The target is 50S ribosomal protein L7ae from an Oscillospiraceae bacterium.

Target sequence: MPNDRFLSLLGLARRAGKISLGFDSSVGSAIKKESALILTTKDISPKSMKELRYALTQCQVDIFEIPYDIDDMRSAVGKAVRIVSVNDGGFAAQARQLLNAVKGEE

Starting nanobody, numbered sequentially along the chain: QVQLQESGGGLVQAGGSLRLSCAASGTTEIFESMGWYRQAPGKERELVAGITRYLLIGYADSVKSRFTISRDNAKNTVYLQMNSLKPEDTAVYYCAATLNPAGADEYWGQGTQVTVSS

Folding the sequences together gives this model.
């Protein structure tokens, strides 16, 4: 049972149809200007991060690294992916707020 | 064994308000998520509002600022306050819930009709 508020929020966003999963879908959402926030797992490779930033060169969307790995992502959204797009301003704002609280506790 | 029972639907004039309730029975576990979906004739079911066990909330764009979701974890009950109702809000409203954050909603109520007359 996850007790993590951030992962719980991602699950809700996915059930609401407000999450794109994986590199291609997330970049697609950003190009369509549907993405409010891009999230990457802590275990993303430097190569994958570089490819993501290159793909998003013409997009005005923040990329935020989260303190979770691919297994955490599977538990939260049902798919083992390292990149997701949050496609709603309300969910993105809540995600940022929760991530700032986590970083402040470190 | 888990059962969800909606109440509070009905007929209301445009601009009016309704409050939906959904009580869960058959479990003592706190649901990871509870929420409300709606389905109008000829349309796909859509999430209207969802609320996590941590009281994090999401709304469909069409209902933001007009609808308010809340839950009482001690009673395993979720509520939907619907204000400033419009004819396009007419639908069957379904309560749904899950114990699993990664899964689709597992448990569904029978639905309650909301009809908003112009």
């Amino acid at each position: 049972m996850p007790n993590d508020r951030f992962l719980s929020l991602l699950g809700l966003a996915r059930r609401a149809g407000k999450i794109s999963l994986g590199f291609d879908s997330s970049v697609g959402s950003a190009i369509k200007k549907e993405s409010a926030l891009i999230l990457t797992t802590k275990d993303i490779s430097p190569k994958s991060m570089k490819e993501l930033r290159y793909a998003l060169t013409q997009c005005q969307v923040d990329i935020f690294e989260i303190p979770y790995d691919i297994d955490d992502m599977r538990s939260a959204v049902g798919k083992a992916v390292r990149i997701v797009s949050v496609n709603d301003g309300g969910f993105a704002a809540q995600a940022r707020q929760l991530l700032n609280a986590v970083k402040g506790e470190e | 064994q888990v059962q969800l029972q909606e109440s509070g639907g009905g007929l209301v004039q445009a601009g009016g308000s309704l409050r939906l309730s959904c009580a869960a029975s058959g479990t003592t576990e706190i649901f990871e998520s509870m929420g409300w979906y709606r389905q109008a004739p000829g349309k796909e079911r859509e999430l209207v509002a969802g609320i996590t066990r941590y009281l994090l909330i999401g709304y469909a764009d069409s209902v933001k600022s007009r609808f308010t979701i809340s839950r009482d974890n001690a009673k395993n009950t979720v509520y939907l306050q619907m204000n400033s109702l419009k004819p396009e809000d007419t639908a069957v409203y379904y309560c749904a819930a899950t114990l699993n954050p990664a899964g689709a909603d597992e448990y569904w109520g029978q639905g309650t009709q909301v009809t908003v007359s112009s």

Every structure and outcome here is a computed prediction, with no experimental confirmation.

What is the verdict on S33->E + I57->F + N100->D?

Result: Beneficial for predicted binding, and this becomes the working design. In CDR1, S33 hydrogen-bonds to target R15, whereas E33 forms a salt bridge with it and rests against target L12. CDR2 position 57 keeps its backbone hydrogen bond to target Q94, and CDR3 position 100 stays peripheral. The new charge pair is a plausible source of the gain, but no change is tested alone.

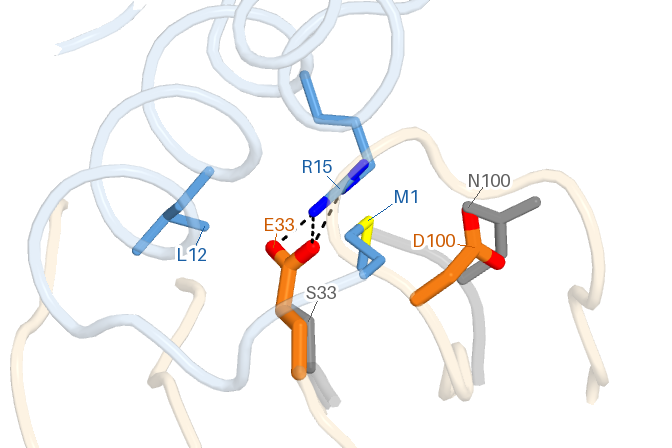
S33->E and N100->D near target M1, L12 and R15, with old side chains gray, new ones orange and target residues blue. Each close-up shows one of several predicted models, with close polar atoms joined by dashes; a bond that most other predictions lack is treated as absent in the text.

What verdict would you give L56->G for binding the target?

Result: Neutral; predicted binding is flat. In CDR2, L56 lies against target R5, L9 and Q94, and glycine gives up most of that contact. The neighbouring binder residue F57 now packs against Q94, which may compensate.

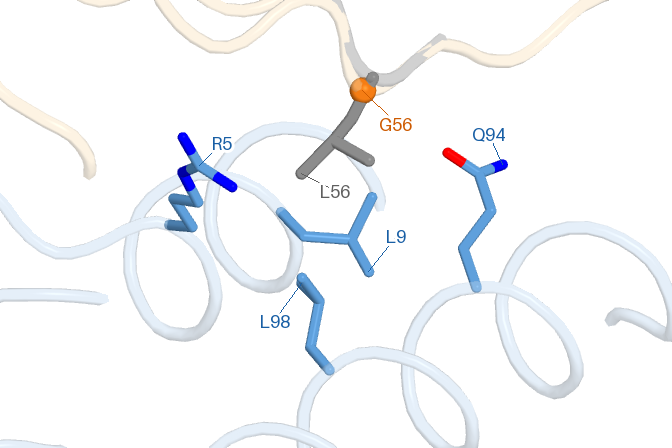
L56->G with target R5, L9, Q94 and L98.

Is the E32->H variant predicted to be the better binder?

Result: No, predicted worse. Histidine keeps this CDR1 position's hydrogen bond to target S8 but loses the packing there. Binder Y54, L56 and P101 also lose contact with target D4, Q94 and A76, respectively, suggesting that the ring unsettles the wider fit.

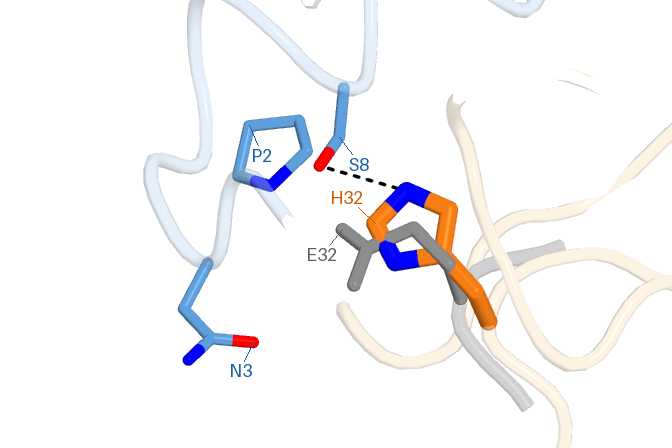
E32->H with target P2, N3 and S8.

Is Y54->T an upgrade over the working design?

Result: No, it is a predicted sideways move. Y54 in CDR2 covers target N3, D4, R5 and S8, while the smaller threonine retains only R5. Binder E32 and P101 pick up contacts with target N3, perhaps offsetting the loss.

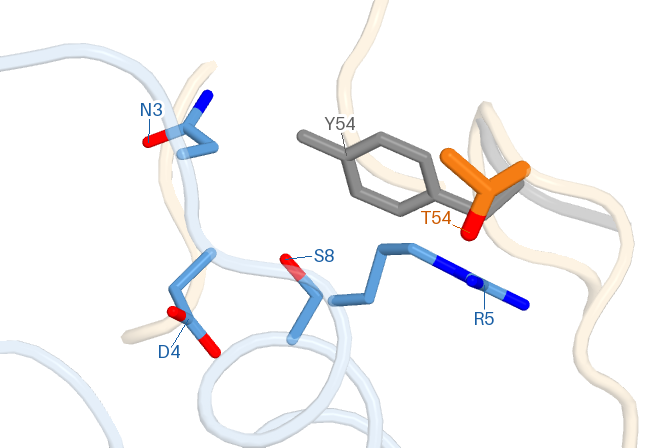
Y54->T with target N3, D4, R5 and S8.

What is the verdict on Y54->F + L56->I + F57->I?

Result: Strongly detrimental to predicted binding. Without the tyrosine hydroxyl, F54 packs against target R5 alone. I56 keeps target R5 and L9 but loses Q94, and the backbone bond from position 57 survives. Similar losses were tolerated in earlier candidates, so the contacts do not fully explain this drop.

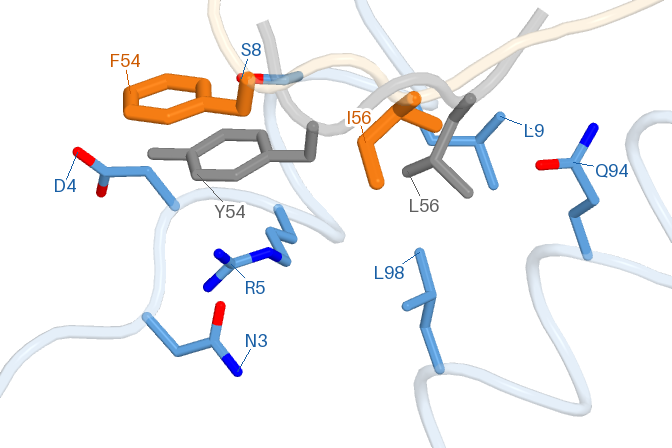
Y54->F and L56->I with target N3, D4, R5, S8, L9, Q94 and L98.

How would you judge T52->I + F57->L + D100->P for binding?

Result: Unfavourable; predicted binding falls sharply. The complex cannot be modelled with confidence, so the new contacts are unknown. T52 in CDR2 normally sits against target S8 and L12. A larger isoleucine might crowd that spot, or proline might distort CDR3, but the changes cannot be separated.

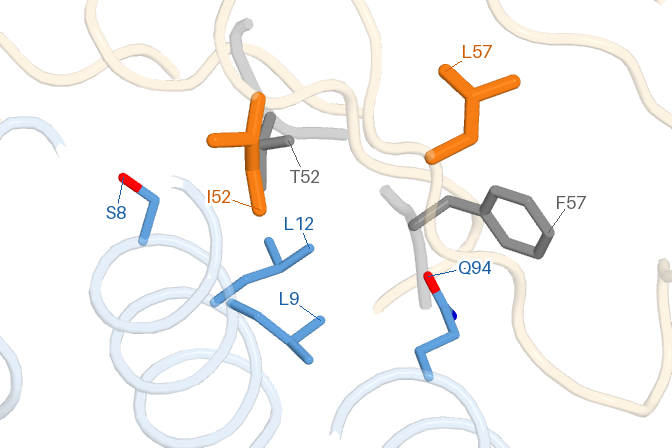
T52->I and F57->L with target S8, L9, L12 and Q94.

Is E32->Y + Y54->T + P101->L predicted to give the better binder?

Result: No, predicted far worse, with no reliable binding arrangement. Y54->T was tolerated alone, so suspicion falls on the other changes or the combination. Binder E32 and P101 both touch target S8, and both helped cover for the missing tyrosine in that earlier candidate.

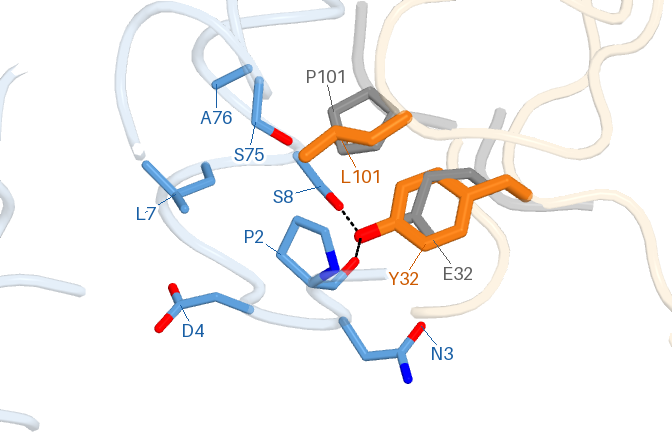
P101->L and E32->Y with target P2, N3, D4, L7, S8, S75 and A76.

Does Y54->L upgrade the working design?

Result: No, it is a large predicted downgrade, and the nanobody's placement becomes uncertain. The tyrosine faces a polar stretch of the target, N3, D4, R5 and S8. Since threonine is tolerated and leucine is not, this position may need a polar group more than it needs bulk.

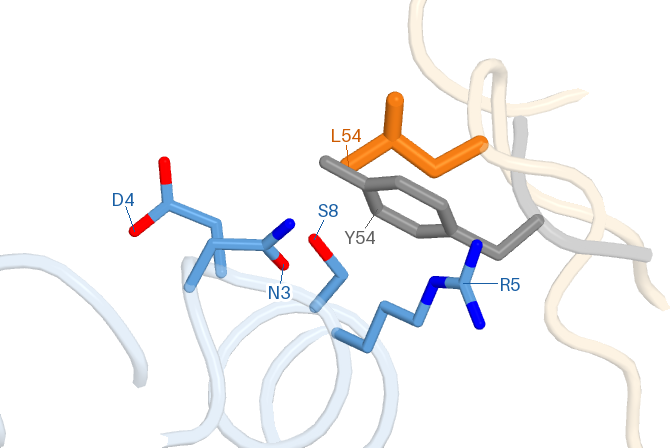
Y54->L with target N3, D4, R5 and S8.

What is the verdict on D100->T?

Result: Neutral in the prediction. Aspartate and threonine both only graze target M1 and R15, so a negative charge at this CDR3 position appears dispensable.

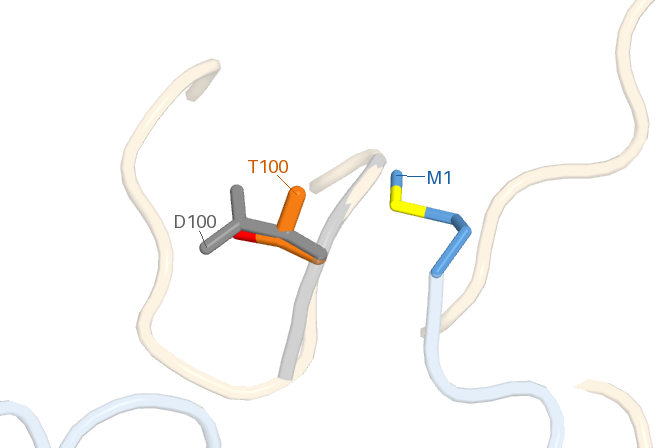
D100->T with target M1.

What verdict would you give P101->Y for binding?

Result: Favourable; predicted binding goes up, and the change joins the working design. Proline in CDR3 contacts target S8 and A76. Tyrosine keeps both, along with the backbone hydrogen bond to target R15, and also reaches D4, L7 and S75. Binder A102 trades a backbone bond to target A76 for one to R15. The large ring probably helps by spanning the space between the two helices that carry S8 and A76.

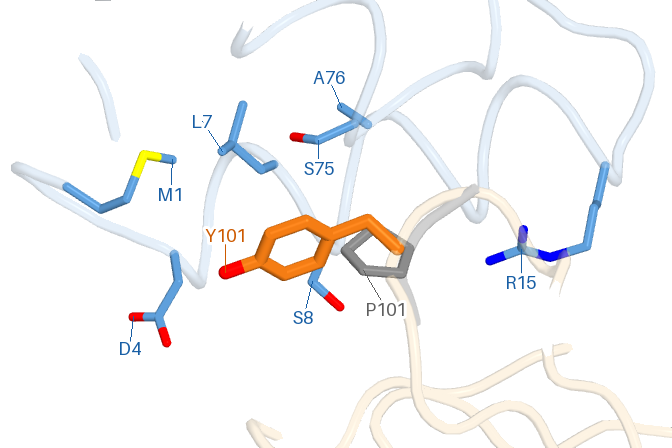
P101->Y with target M1, D4, L7, S8, R15, S75 and A76.

Is the G50->P + G58->D + Y101->T variant predicted to bind better?

Result: No, predicted worse. CDR2 gains contacts: P50 meets target L12, and D58 touches target A16 and F91 and forms a salt bridge with K18. However, T101 gives up the tyrosine's broad packing for a contact with target P2 and hydrogen bonds to R14 and A76. Binder E32 and T52 also lose their hold on target S8. These losses seem to outweigh the additions.

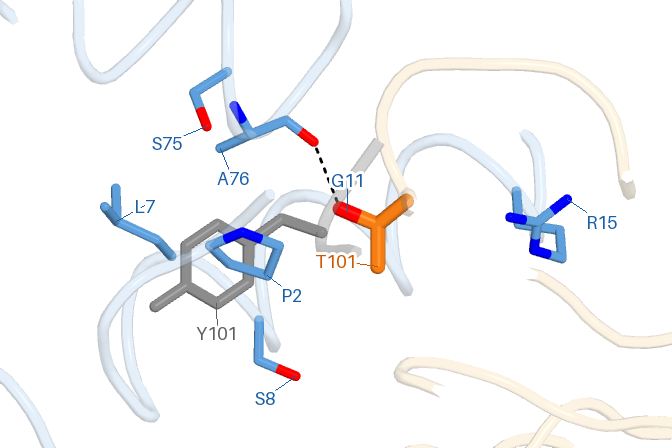
Y101->T with target P2, L7, S8, G11, R15, S75 and A76.

Is E32->V + Y101->V + G103->D an upgrade for binding?

Result: No, it is a steep predicted downgrade. V32 cannot make glutamate's hydrogen bond to target S8, V101 only brushes target S75, and D103 in CDR3 finds no lasting partner. Binder A102 also loses its backbone bonds to target R15 and S75. Weakening CDR1 and CDR3 together is the likely cause.

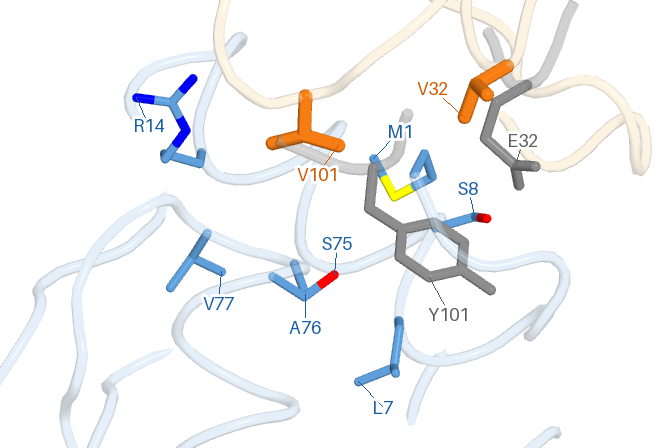
Y101->V and E32->V with target M1, L7, S8, R14, S75, A76 and V77.

What is the verdict on E29->R?

Result: Neutral for predicted binding. Neither side chain at this CDR1 position stays in contact with the target, which probably explains why reversing the charge matters so little.

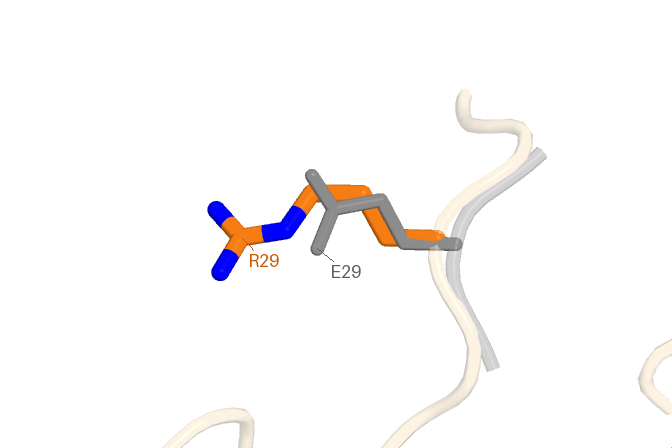
E29->R, with no target residue close enough to be drawn.

How would you rate T98->V for binding the target?

Result: Favourable; predicted binding rises, and V98 is carried forward in the working design. The change replaces a hydroxyl with a methyl group at the base of CDR3. Both residues make only glancing contact with target R15, so the contacts do not explain the gain. Valine may support the loop's shape better.

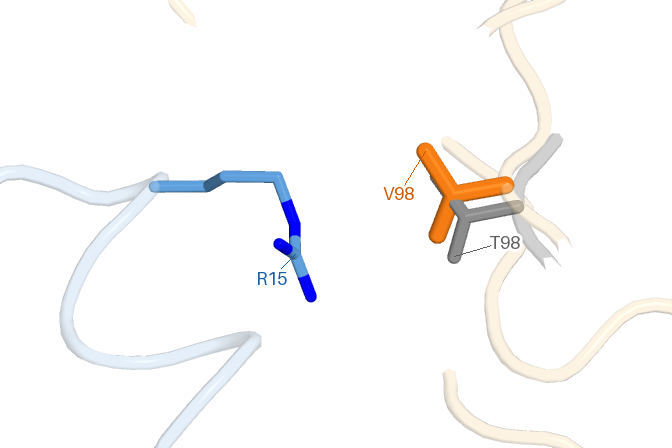
T98->V with target R15.

Is the T52->S variant predicted to be the better binder?

Result: No, predicted far worse. Serine keeps the hydroxyl but lacks threonine's methyl group, and close packing against target S8 and L12 fades to a light touch. Binder A102 also loses its backbone bond to target R15. That methyl group appears to help seat the nanobody on the helix.

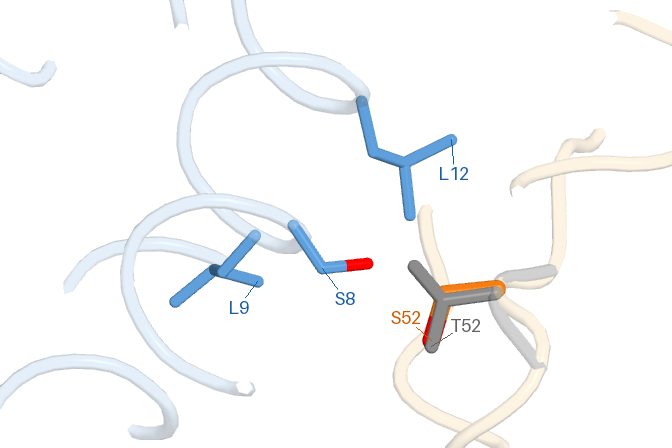
T52->S with target S8, L9 and L12.

Is R53->G + Y54->A + G58->T an upgrade over the working design?

Result: No, it is a major predicted downgrade. In CDR2, position 53 loses its faint contact with target N3. A54 retains only target R5, giving up the tyrosine's other packing and its hydrogen bond to the D4 backbone. T58 gains packing against target L12 and F91, but binder F57 loses its bond to target Q94, and framework D61 loses its salt bridge with target K18. This suggests a shift of CDR2 and its neighbours, with no single change clearly responsible.

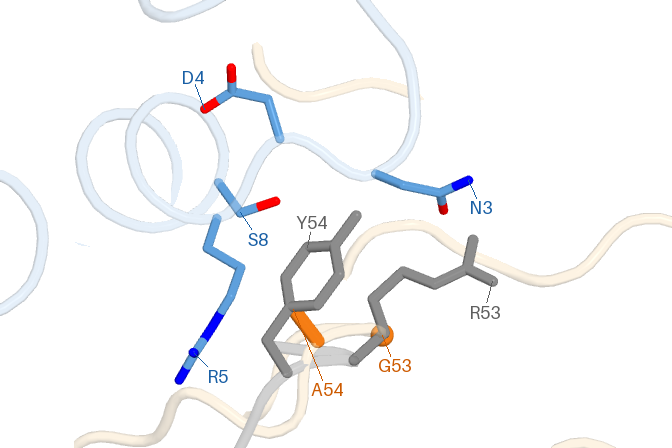
Y54->A and R53->G with target N3, D4, R5 and S8.

What is the verdict on T52->V + Y54->E + L56->M?

Result: Strongly detrimental in the prediction, which yields no trustworthy complex. All three original CDR2 residues touch the target's first helix. Valine removes the hydroxyl at 52, glutamate may bring a negative charge near target D4, and methionine replaces a leucine nestled against target R5, L9, Q94 and L98. Any of these could contribute.

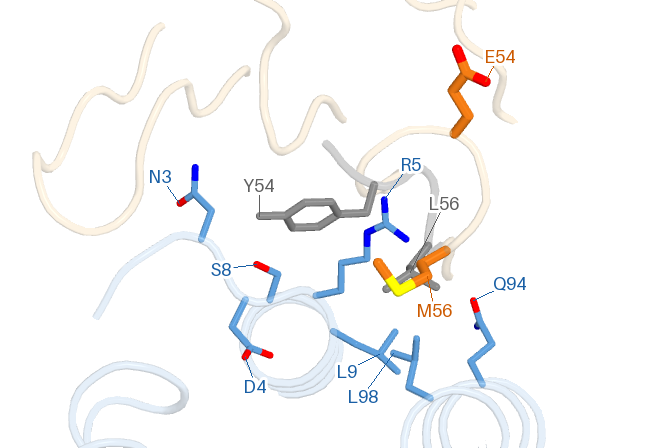
L56->M and Y54->E with target N3, D4, R5, S8, L9, Q94 and L98.

The best design overall carries S33->E + I57->F + T98->V + N100->D + P101->Y. It has a confidently modelled interface and is predicted to bind far better than the starting nanobody.

Final sequence: QVQLQESGGGLVQAGGSLRLSCAASGTTEIFEEMGWYRQAPGKERELVAGITRYLLFGYADSVKSRFTISRDNAKNTVYLQMNSLKPEDTAVYYCAAVLDYAGADEYWGQGTQVTVSS

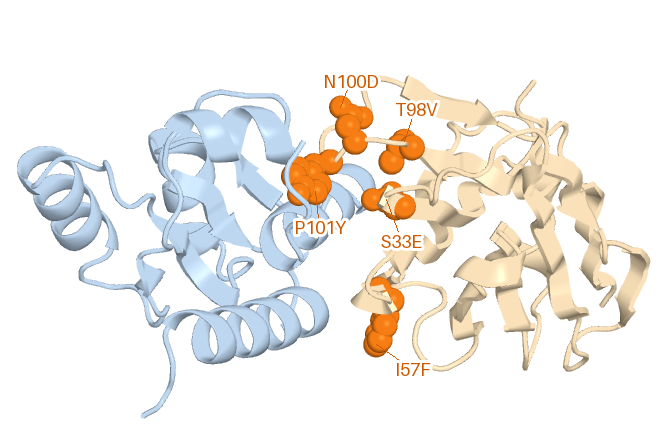
The whole final complex, with the target pale blue, the binder pale orange and side chains that differ from the start as orange spheres.

For this target, the predictions favour a binder that grips the first helix around S8, L12 and R15. On the binder, that means glutamate at 32 to hydrogen-bond with target S8, glutamate at 33 to pair with target R15, and threonine at 52 to fit against target S8 and L12. Position 54 suits a hydroxyl-bearing residue, tyrosine or threonine. Position 101 does best with tyrosine reaching across to target S75 and A76, and valine beats threonine at 98.

The favoured design also keeps backbone hydrogen bonds from binder 57 to target Q94 and from binder 101 and 102 to target R15, plus salt bridges from framework D61 and K64 to target K18 and D88. Binder positions 29, 56 and 100 each tolerate the single change tried there. The predictions argue against histidine at 32, serine at 52 and leucine at 54. Candidates that shrink Y101 or rework several CDR2 residues at once also fare poorly, even when they add contacts elsewhere.